How does a small protein hold a surface that is mostly greasy but dotted with charges and hydroxyl groups? The target is a DNA polymerase beta superfamily protein from Herbinix luporum, perhaps a single domain of it. Its site is built mainly from helices that show Trp, Phe, Tyr, Ile and Leu, with Lys, Arg and Asp scattered among them. The binder, 94 residues long, answers with three helices. It must bury oily side chains without wasting its polar ones.

All structures and effects here are computed, not measured: each effect comes from comparing how a structure prediction model scores the interfaces. A mutant becomes the new template only if it is predicted to be better; otherwise its replacements are dropped.

Target sequence: MVYLTTKEWQEIYEVAKSYFSIKSSMYHYYGTASSNFIKYLQDNQVKYKKYFYVIRPLLACRYIKENNLLSPVLFSQLMNLELPEGIKKEILKLLVLKSSMAEIEKGKRIDTLNHYIKTELINLKEYIKLLQDDRKAEWDKLDSLFLKILFSL
Starting binder, the first template: NRFDEAKRLAQSLIATAEEIAEMVEMPEMKKGAQDIAKLFKELLALIRYYEDLAENTGLDEDDLIKELKKVMIKTYAEFKKSVNAELAAAAANN

This is the structural model for those sequences.
């Protein structure tokens, strides 16, 4: 029972995975990061939790670019990416602040972090524009599942 | 009954596809899992329709199953054609 569900799960997952490409995946995370950056981080005072709504998708986009793989779910895995020391320090400070309810609301915009985000978004957008989208469905896995139903009749 | 295993498989695959659709973050993967669920829902509906005919008419079951298989094959071929066209259009727009 679990065996069959696990194999069928993997087969369906692989077909679903063929619906997007490295280019589409990077555009998705780039768009999320860019939209949130524009919406939440332009004022002199910002909600510090909003930095994570930008940094998480930004680093996911970078992860995909640098590894040619889907982004990992865990933020700690994204922090393994190479970051300028000052930027890494600022993100770590925000992580400490996030764990404290009294200090999460608002504060002065972190201009060094905003500059990094803006620069990276520009670079990622230019990189994504040059990618080829070679998206094609792989039907072998779904063919197998279909035939299983067909031959049960 | 000849239709029971096919219904069981289709129902299991629908549930699995819907679980994946809920789990994945990427909209295109979610769409893919949803499309797969829809395919198996269509196949399940076909199986049930022909089962009803076999149980409630005087039509020959072997003939009904042969016809069901033909319609299922056509349904799956049209699904693949539709998805291939959709993905090719998306790639062309990038």
């Amino acid at each position: 029972m679990v065996y069959l569900t696990t194999k069928e799960w993997q087969e369906i997952y692989e077909v679903a995975k063929s619906y997007f490409s490295i280019k589409s995946s990077m555009y998705h995370y780039y768009g999320t990061a860019s939209s949130n950056f524009i919406k939440y981080l332009q004022d002199n005072q910002v909600k510090y939790k909003k930095y994570f709504y930008v940094i998480r998708p930004l680093l996911a986009c970078r992860y995909i670019k640098e590894n040619n793989l889907l982004s990992p779910v865990l933020f700690s895995q994204l922090m393994n990416l190479e970051l300028p020391e000052g930027i890494k320090k600022e993100i770590l400070k925000l992580l400490v602040l996030k764990s404290s309810m009294a200090e999460i609301e608002k504060g002065k915009r972190i201009d060094t972090l905003n500059h990094y985000i803006k620069t990276e978004l520009i670079n990622l957008k230019e990189y994504i524009k040059l990618l080829q989208d070679d998206r094609k469905a792989e039907w072998d896995k779904l063919d197998s599942l279909f035939l299983k139903i067909l031959f049960s009749l | 009954n000849r239709f029971d295993e096919a219904k069981r498989l289709a129902q299991s695959l629908i549930a699995t596809a819907e679980e994946i659709a809920e789990m994945v973050e990427m909209p295109e993967m979610k769409k893919g899992a949803q499309d797969i669920a829809k395919l198996f829902k269509e196949l399940l509906a076909l199986i049930r329709y022909y089962e009803d005919l076999a149980e409630n008419t005087g039509l020959d079951e072997d003939d009904l199953i042969k016809e069901l298989k033909k319609v299922m094959i056509k349904t799956y071929a049209e699904f693949k054609k539709s998805v291939n066209a959709e993905l090719a259009a998306a790639a062309a727009n990038n």

Q: Is L68Y/I73F, a pair of replacements on binder helix 3, an upgrade?

A: No, more of a sidegrade, by prediction. Tyr68 still packs on target Leu153, as Leu68 does. Phe73 keeps Ile73's contacts with target Phe146 and Leu150 and adds Leu147. Nearby, however, binder Lys69 and Met72 lose their packing on Leu153, so the larger rings probably gain about as much as their neighbours give up.

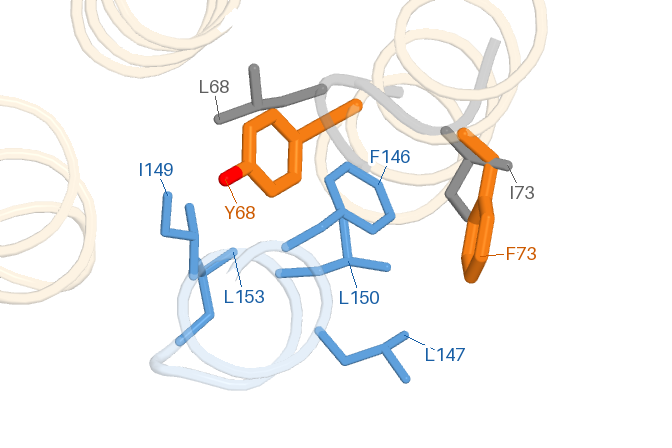
L68Y and I73F, old side chains in gray and new ones in orange, beside target Phe146, Leu147, Ile149, Leu150 and Leu153 in blue. These views use one predicted model apiece and draw its polar contacts as dashes; the text counts only contacts that most of the models share.

Q: How would R2F/A33G change the interaction with the target? Position 2 is in the binder's first loop, position 33 in helix 2.

A: It likely wouldn't change it, the model suggests. Arg2's side chain hydrogen-bonds to the backbone of target Leu153, while Phe2 only grazes Ser152 and Leu153. Residue 33 touches target Ala16 lightly either way. The Arg2 hydrogen bond is probably worth little, or its loss is made up elsewhere.

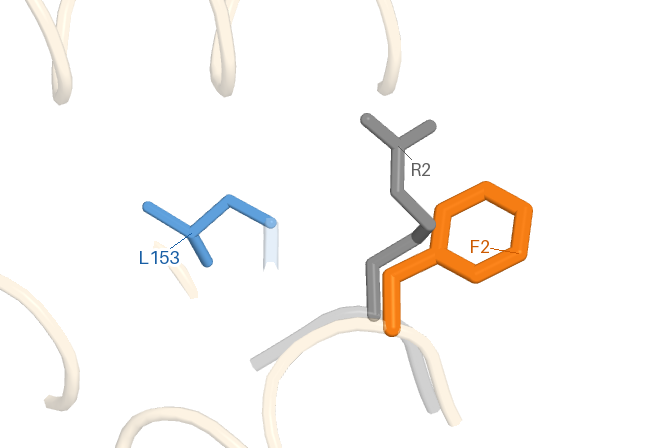
R2F beside target Leu153.

Q: Is the interaction with the target likely to be reinforced by E28I/K80F, one replacement on helix 2 and one on helix 3?

A: No, it is predicted to be left as is. Ile28 keeps Glu28's packing on target Tyr19 and adds Phe20. Phe80 keeps Lys80's packing on target Trp139 but gives up its salt bridge with Asp143. The extra greasy contact may offset the lost charge pair.

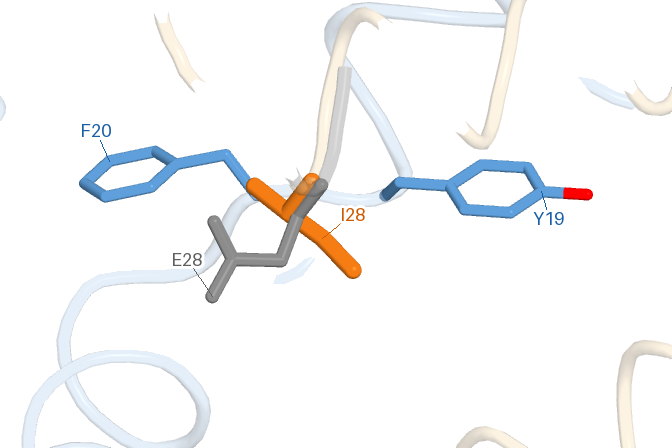
E28I near target Tyr19 and Phe20, with the old binder laid onto the new pose.

Q: Would the A10I/N84E variant, changed on helices 1 and 3, bind the target less well than the template?

A: No, about as well, according to the prediction. Ala10 only brushes target Ile149, whereas Ile10 packs on it. Glu84 hydrogen-bonds to and packs on target Trp139, just as Asn84 does. Meanwhile, Ala6 loses its backbone hydrogen bond to target Ser152, which may cancel the gain at position 10.

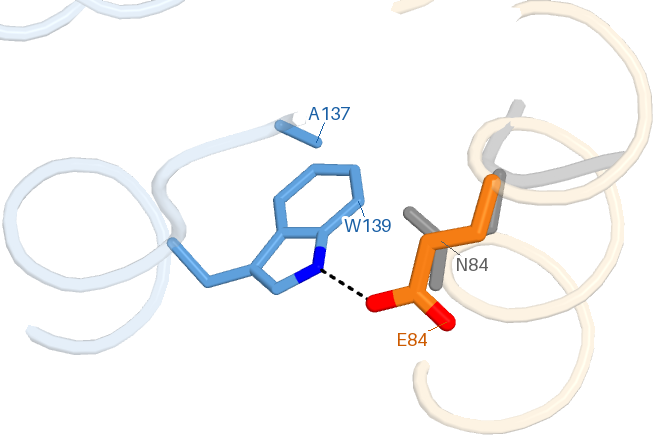
N84E beside target Ala137 and Trp139.

Q: Is E19K/L68I, on helices 1 and 3, an upgrade?

A: No, a sidegrade in the model's view. Glu19 scarcely meets target Trp9, and Lys19 has no lasting contact at all. Ile68 sits more loosely against target Leu153 than Leu68 does. Position 19 probably has little to lose, and Ile is nearly as greasy as Leu.

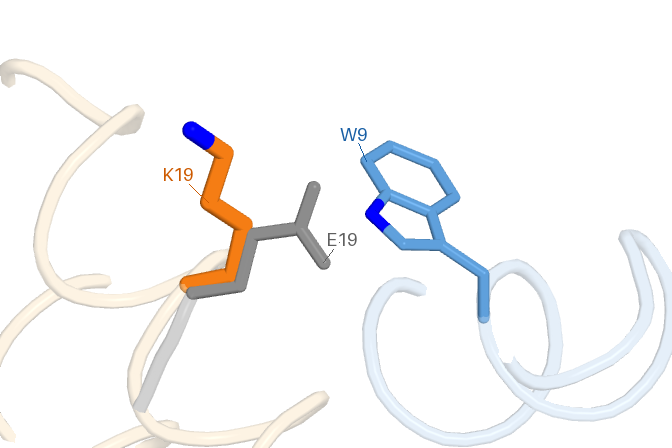
E19K beside target Trp9.

Q: How would I65F/L68K/F79L, three replacements on helix 3, change the interaction with the target?

A: It would weaken it severely, by prediction. Phe65 still packs on target Leu153, as Ile65 does. Lys68 loses Leu68's hold on that same residue, and Leu79 loses Phe79's packing on target Trp139 and Leu142. A charged Lys is likely a poor substitute for a greasy side chain here, but the three changes came together, so the blame can't be divided.

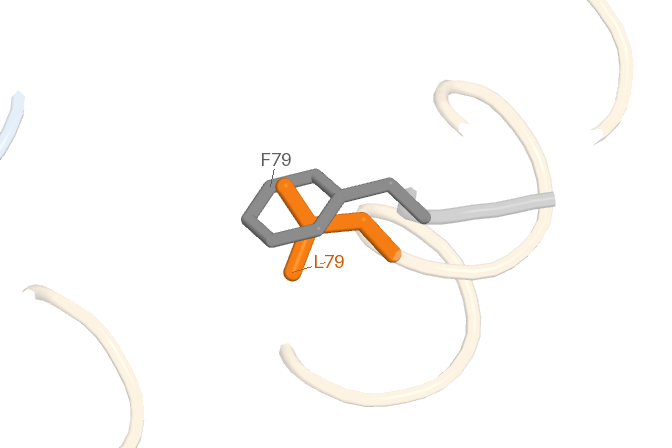
F79L, with the old binder laid onto the new pose and no target residue close enough to be drawn.

Q: Is the interaction with the target likely to be reinforced by I20T/A91G, on helices 1 and 3?

A: No, it is expected to stay as it is. Ile20 packs on target Trp9, Ile12 and Tyr13. Thr20 keeps Ile12 and Tyr13 and hydrogen-bonds to Trp9 instead of packing on it. Gly91 touches target Asp133 more lightly than Ala91 does. The new hydrogen bond may repay the grease lost at position 20.

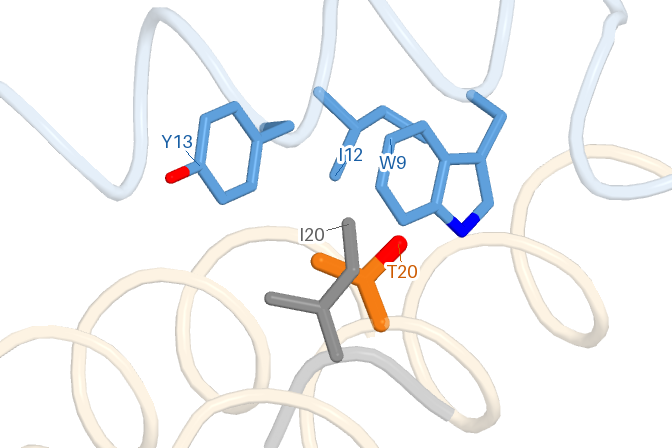
I20T among target Trp9, Ile12 and Tyr13.

Q: Would the K31G/V83T/L87H variant, changed on helix 2 and twice on helix 3, bind the target less well than the template?

A: No, about as well, the model predicts. Gly31 gives up Lys31's packing on target Tyr19, and His87 gives up Leu87's contact with Ala137. Thr83 keeps Val83's packing on Tyr19 and Trp139 and adds a hydrogen bond to Tyr19, which may balance those losses.

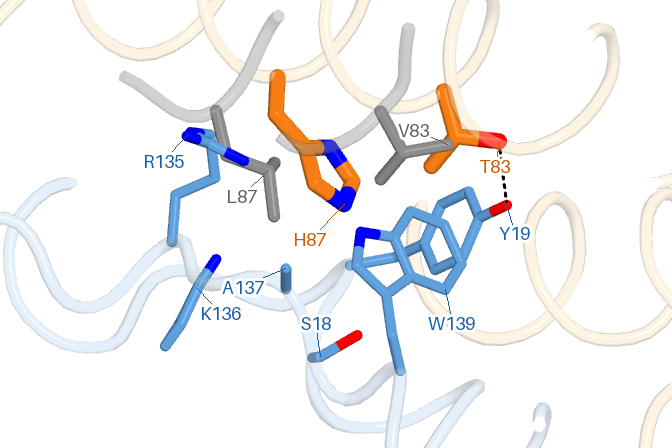
V83T and L87H near target Ser18, Tyr19, Arg135, Lys136, Ala137 and Trp139.

Q: Is R2F/K69E/K80H, in the first loop and twice on helix 3, an upgrade?

A: No, a steep downgrade, by prediction. The model can't settle on where this mutant sits, so its contacts can't be read. In the template, Lys69 packs on target Leu150 and Leu153 and its side chain hydrogen-bonds to Leu153's backbone. Reversing that charge is a plausible culprit, since R2F was harmless in an earlier pairing, but no mutant isolates it.

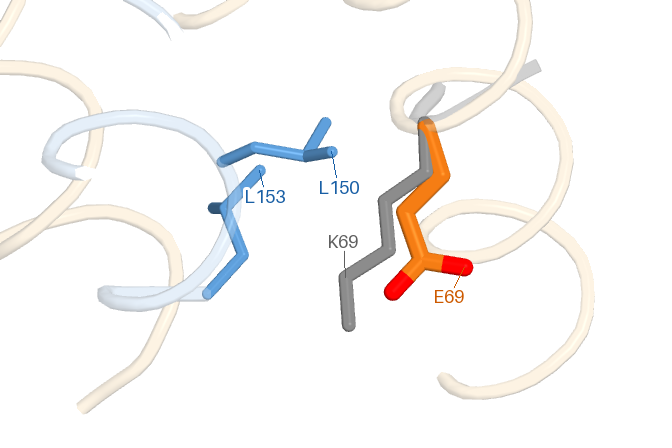
K69E near target Leu150 and Leu153, with the variant laid onto the earlier design's pose.

Q: How would L9Q/N84D, on helices 1 and 3, change the interaction with the target?

A: It likely wouldn't change it, the prediction says. Gln9 keeps Leu9's packing on target Ile149 but not on Lys148. Asp84 retains Asn84's hydrogen bond and packing with Trp139. A polar side chain is probably tolerable at position 9 because part of the contact survives.

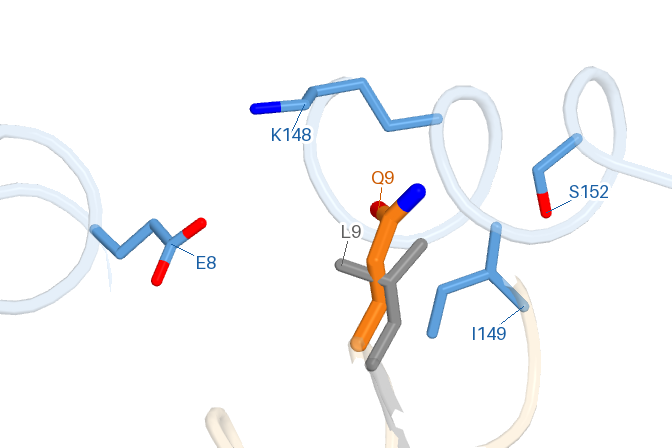
L9Q near target Glu8, Lys148, Ile149 and Ser152.

Q: Is the interaction with the target likely to be reinforced by E5Q/L43F, on helices 1 and 2?

A: No, it is predicted to be left as is. Gln5 packs on target Ser152 as Glu5 does, and Phe43 packs on Phe146 as Leu43 does. Both replacements preserve the character of the contact, which probably explains the small effect.

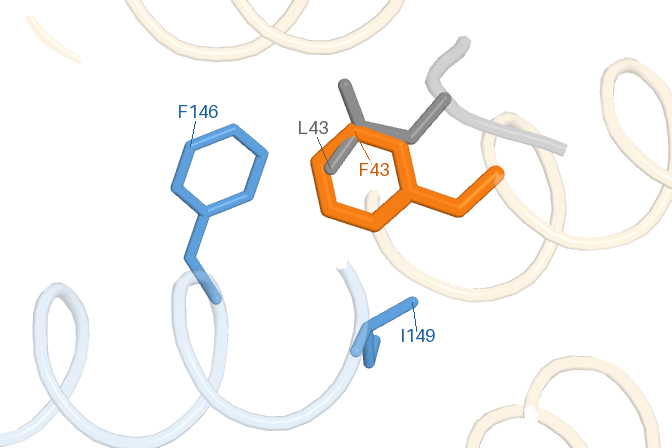
L43F near target Phe146 and Ile149.

Q: Would the R2K/M26D/I36A variant bind the target less well than the template? Position 2 is in the first loop, 26 in the loop before helix 2, and 36 in helix 2.

A: No, it would bind better, by prediction, so all three replacements carry forward. Lys2 loses Arg2's hydrogen bond to Leu153's backbone, and Ala36 gives up Ile36's packing on target Ile12 and Val15, barely reaching Leu142. Asp26 trades Met26's packing on His28 and Tyr29 for a hydrogen bond to Ser25 and packing on Leu70. That polar match may help, though the three effects can't be separated.

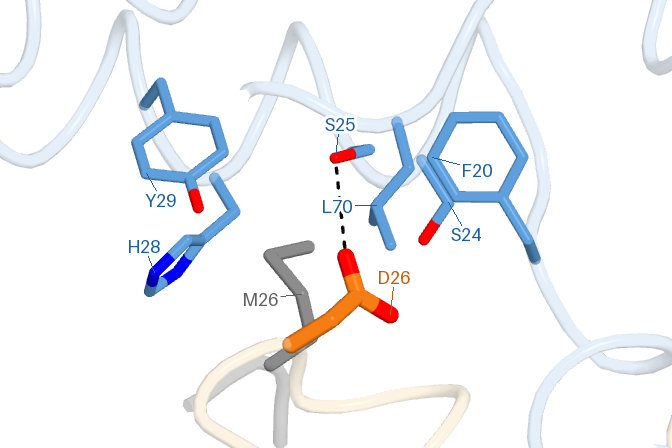
M26D near target Phe20, Ser24, Ser25, His28, Tyr29 and Leu70.

Q: Is G32F/V83F, on helices 2 and 3, an upgrade to this new template?

A: No, a predicted downgrade. Gly32 only skims the target, while Phe32 packs on Val15, Ala16, Tyr19, Trp139 and Leu142. Phe83 adds Tyr19 to Val83's contact with Trp139. Contacts lost elsewhere include Ala17 on Ile12 and Asp26 on Leu70. With so much gained, the contact list doesn't really explain the drop; two bulky rings may simply crowd the interface.

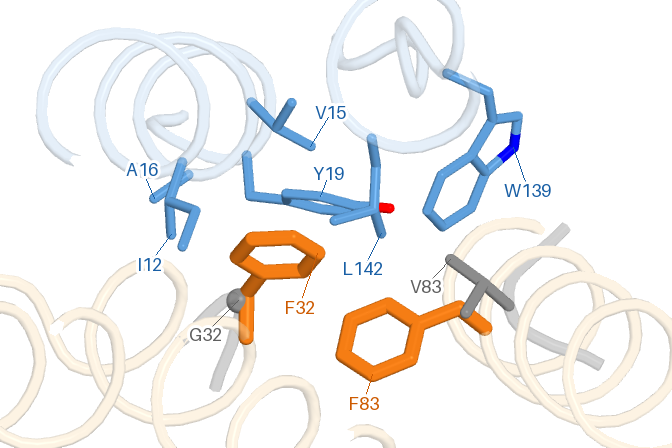
G32F and V83F among target Ile12, Val15, Ala16, Tyr19, Trp139 and Leu142.

Q: How would A17L/I20V/M72I, two replacements on helix 1 and one on helix 3, change the interaction with the target?

A: It would weaken it, the model predicts. Leu17 still packs on target Ile12, but Val20 loses that residue, keeping Trp9 and Tyr13. Ile72 holds Phe146 and Leu150 but drops Met72's contacts with Ile149 and Leu153. The shorter side chains at 20 and 72 probably reach less of the surface, though their shares can't be told apart.

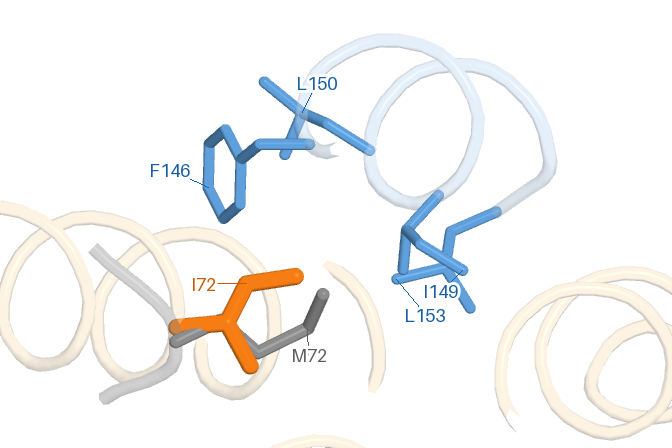
M72I near target Phe146, Ile149, Leu150 and Leu153.

Q: Is the interaction with the target likely to be reinforced by D35S/F79M, on helices 2 and 3?

A: Yes, likely reinforced, by prediction, and both replacements join the template. Yet the contacts shrink: Ser35 only skims target Tyr19, where Asp35 packs and hydrogen-bonds, and Met79 keeps Leu142 but not Phe79's packing on Trp139. Binder Glu28 also loses its salt bridge with Arg135. Nothing in these contacts accounts for the gain.

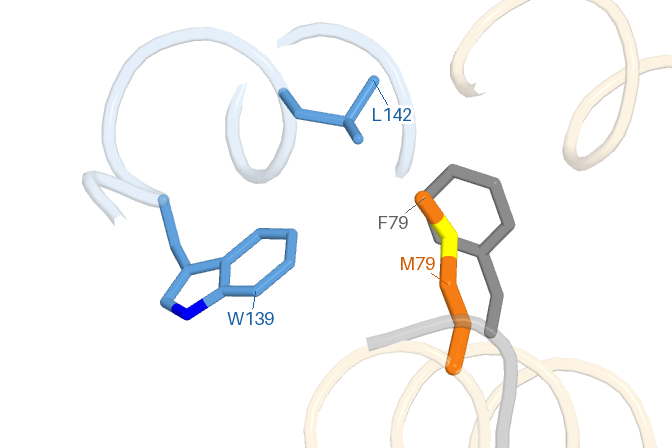
F79M beside target Trp139 and Leu142.

The last template is the best design overall, predicted to be far better than the start. It carries R2K, M26D, D35S, I36A and F79M.

Final binder: NKFDEAKRLAQSLIATAEEIAEMVEDPEMKKGAQSAAKLFKELLALIRYYEDLAENTGLDEDDLIKELKKVMIKTYAEMKKSVNAELAAAAANN

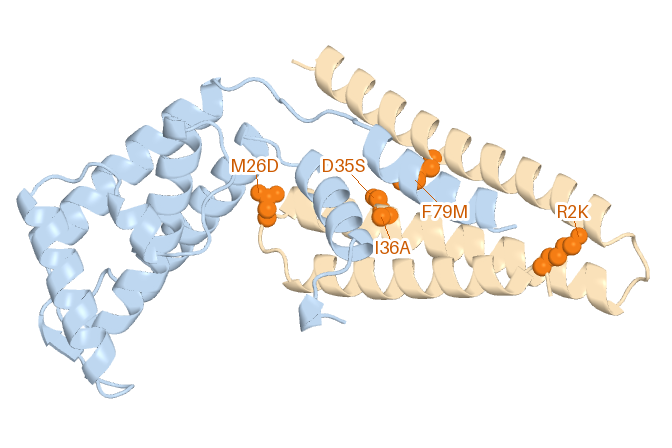
The whole final complex, target in pale blue and binder in pale orange, with the side chains that differ from the start as orange spheres.

What does this target want from a binder? The predictions favor a greasy core: Leu13, Ile20, Met29, Phe40, Met72 and Ile73 pack against the target's helices, and Tyr76 adds hydrogen bonds at Asp143. Position 72 seems to suit a long, flexible Met, and position 20 tolerates Thr. Position 68 accepts Leu, Ile or Tyr; Lys appears there only in a mutant that fails badly.

Polar side chains appear to pay where they have a partner, as Asp26 does at target Ser25 and Lys69 at Leu153's backbone. Lys80 pairs with Asp143, but Phe is tolerated there alongside E28I. At positions 35, 36 and 79, Ser, Ala and Met are favored only as parts of winning combinations. It seems wise to avoid a negative charge at 69 and bulky rings at 32 and 83 together, though neither warning rests on a single isolated change.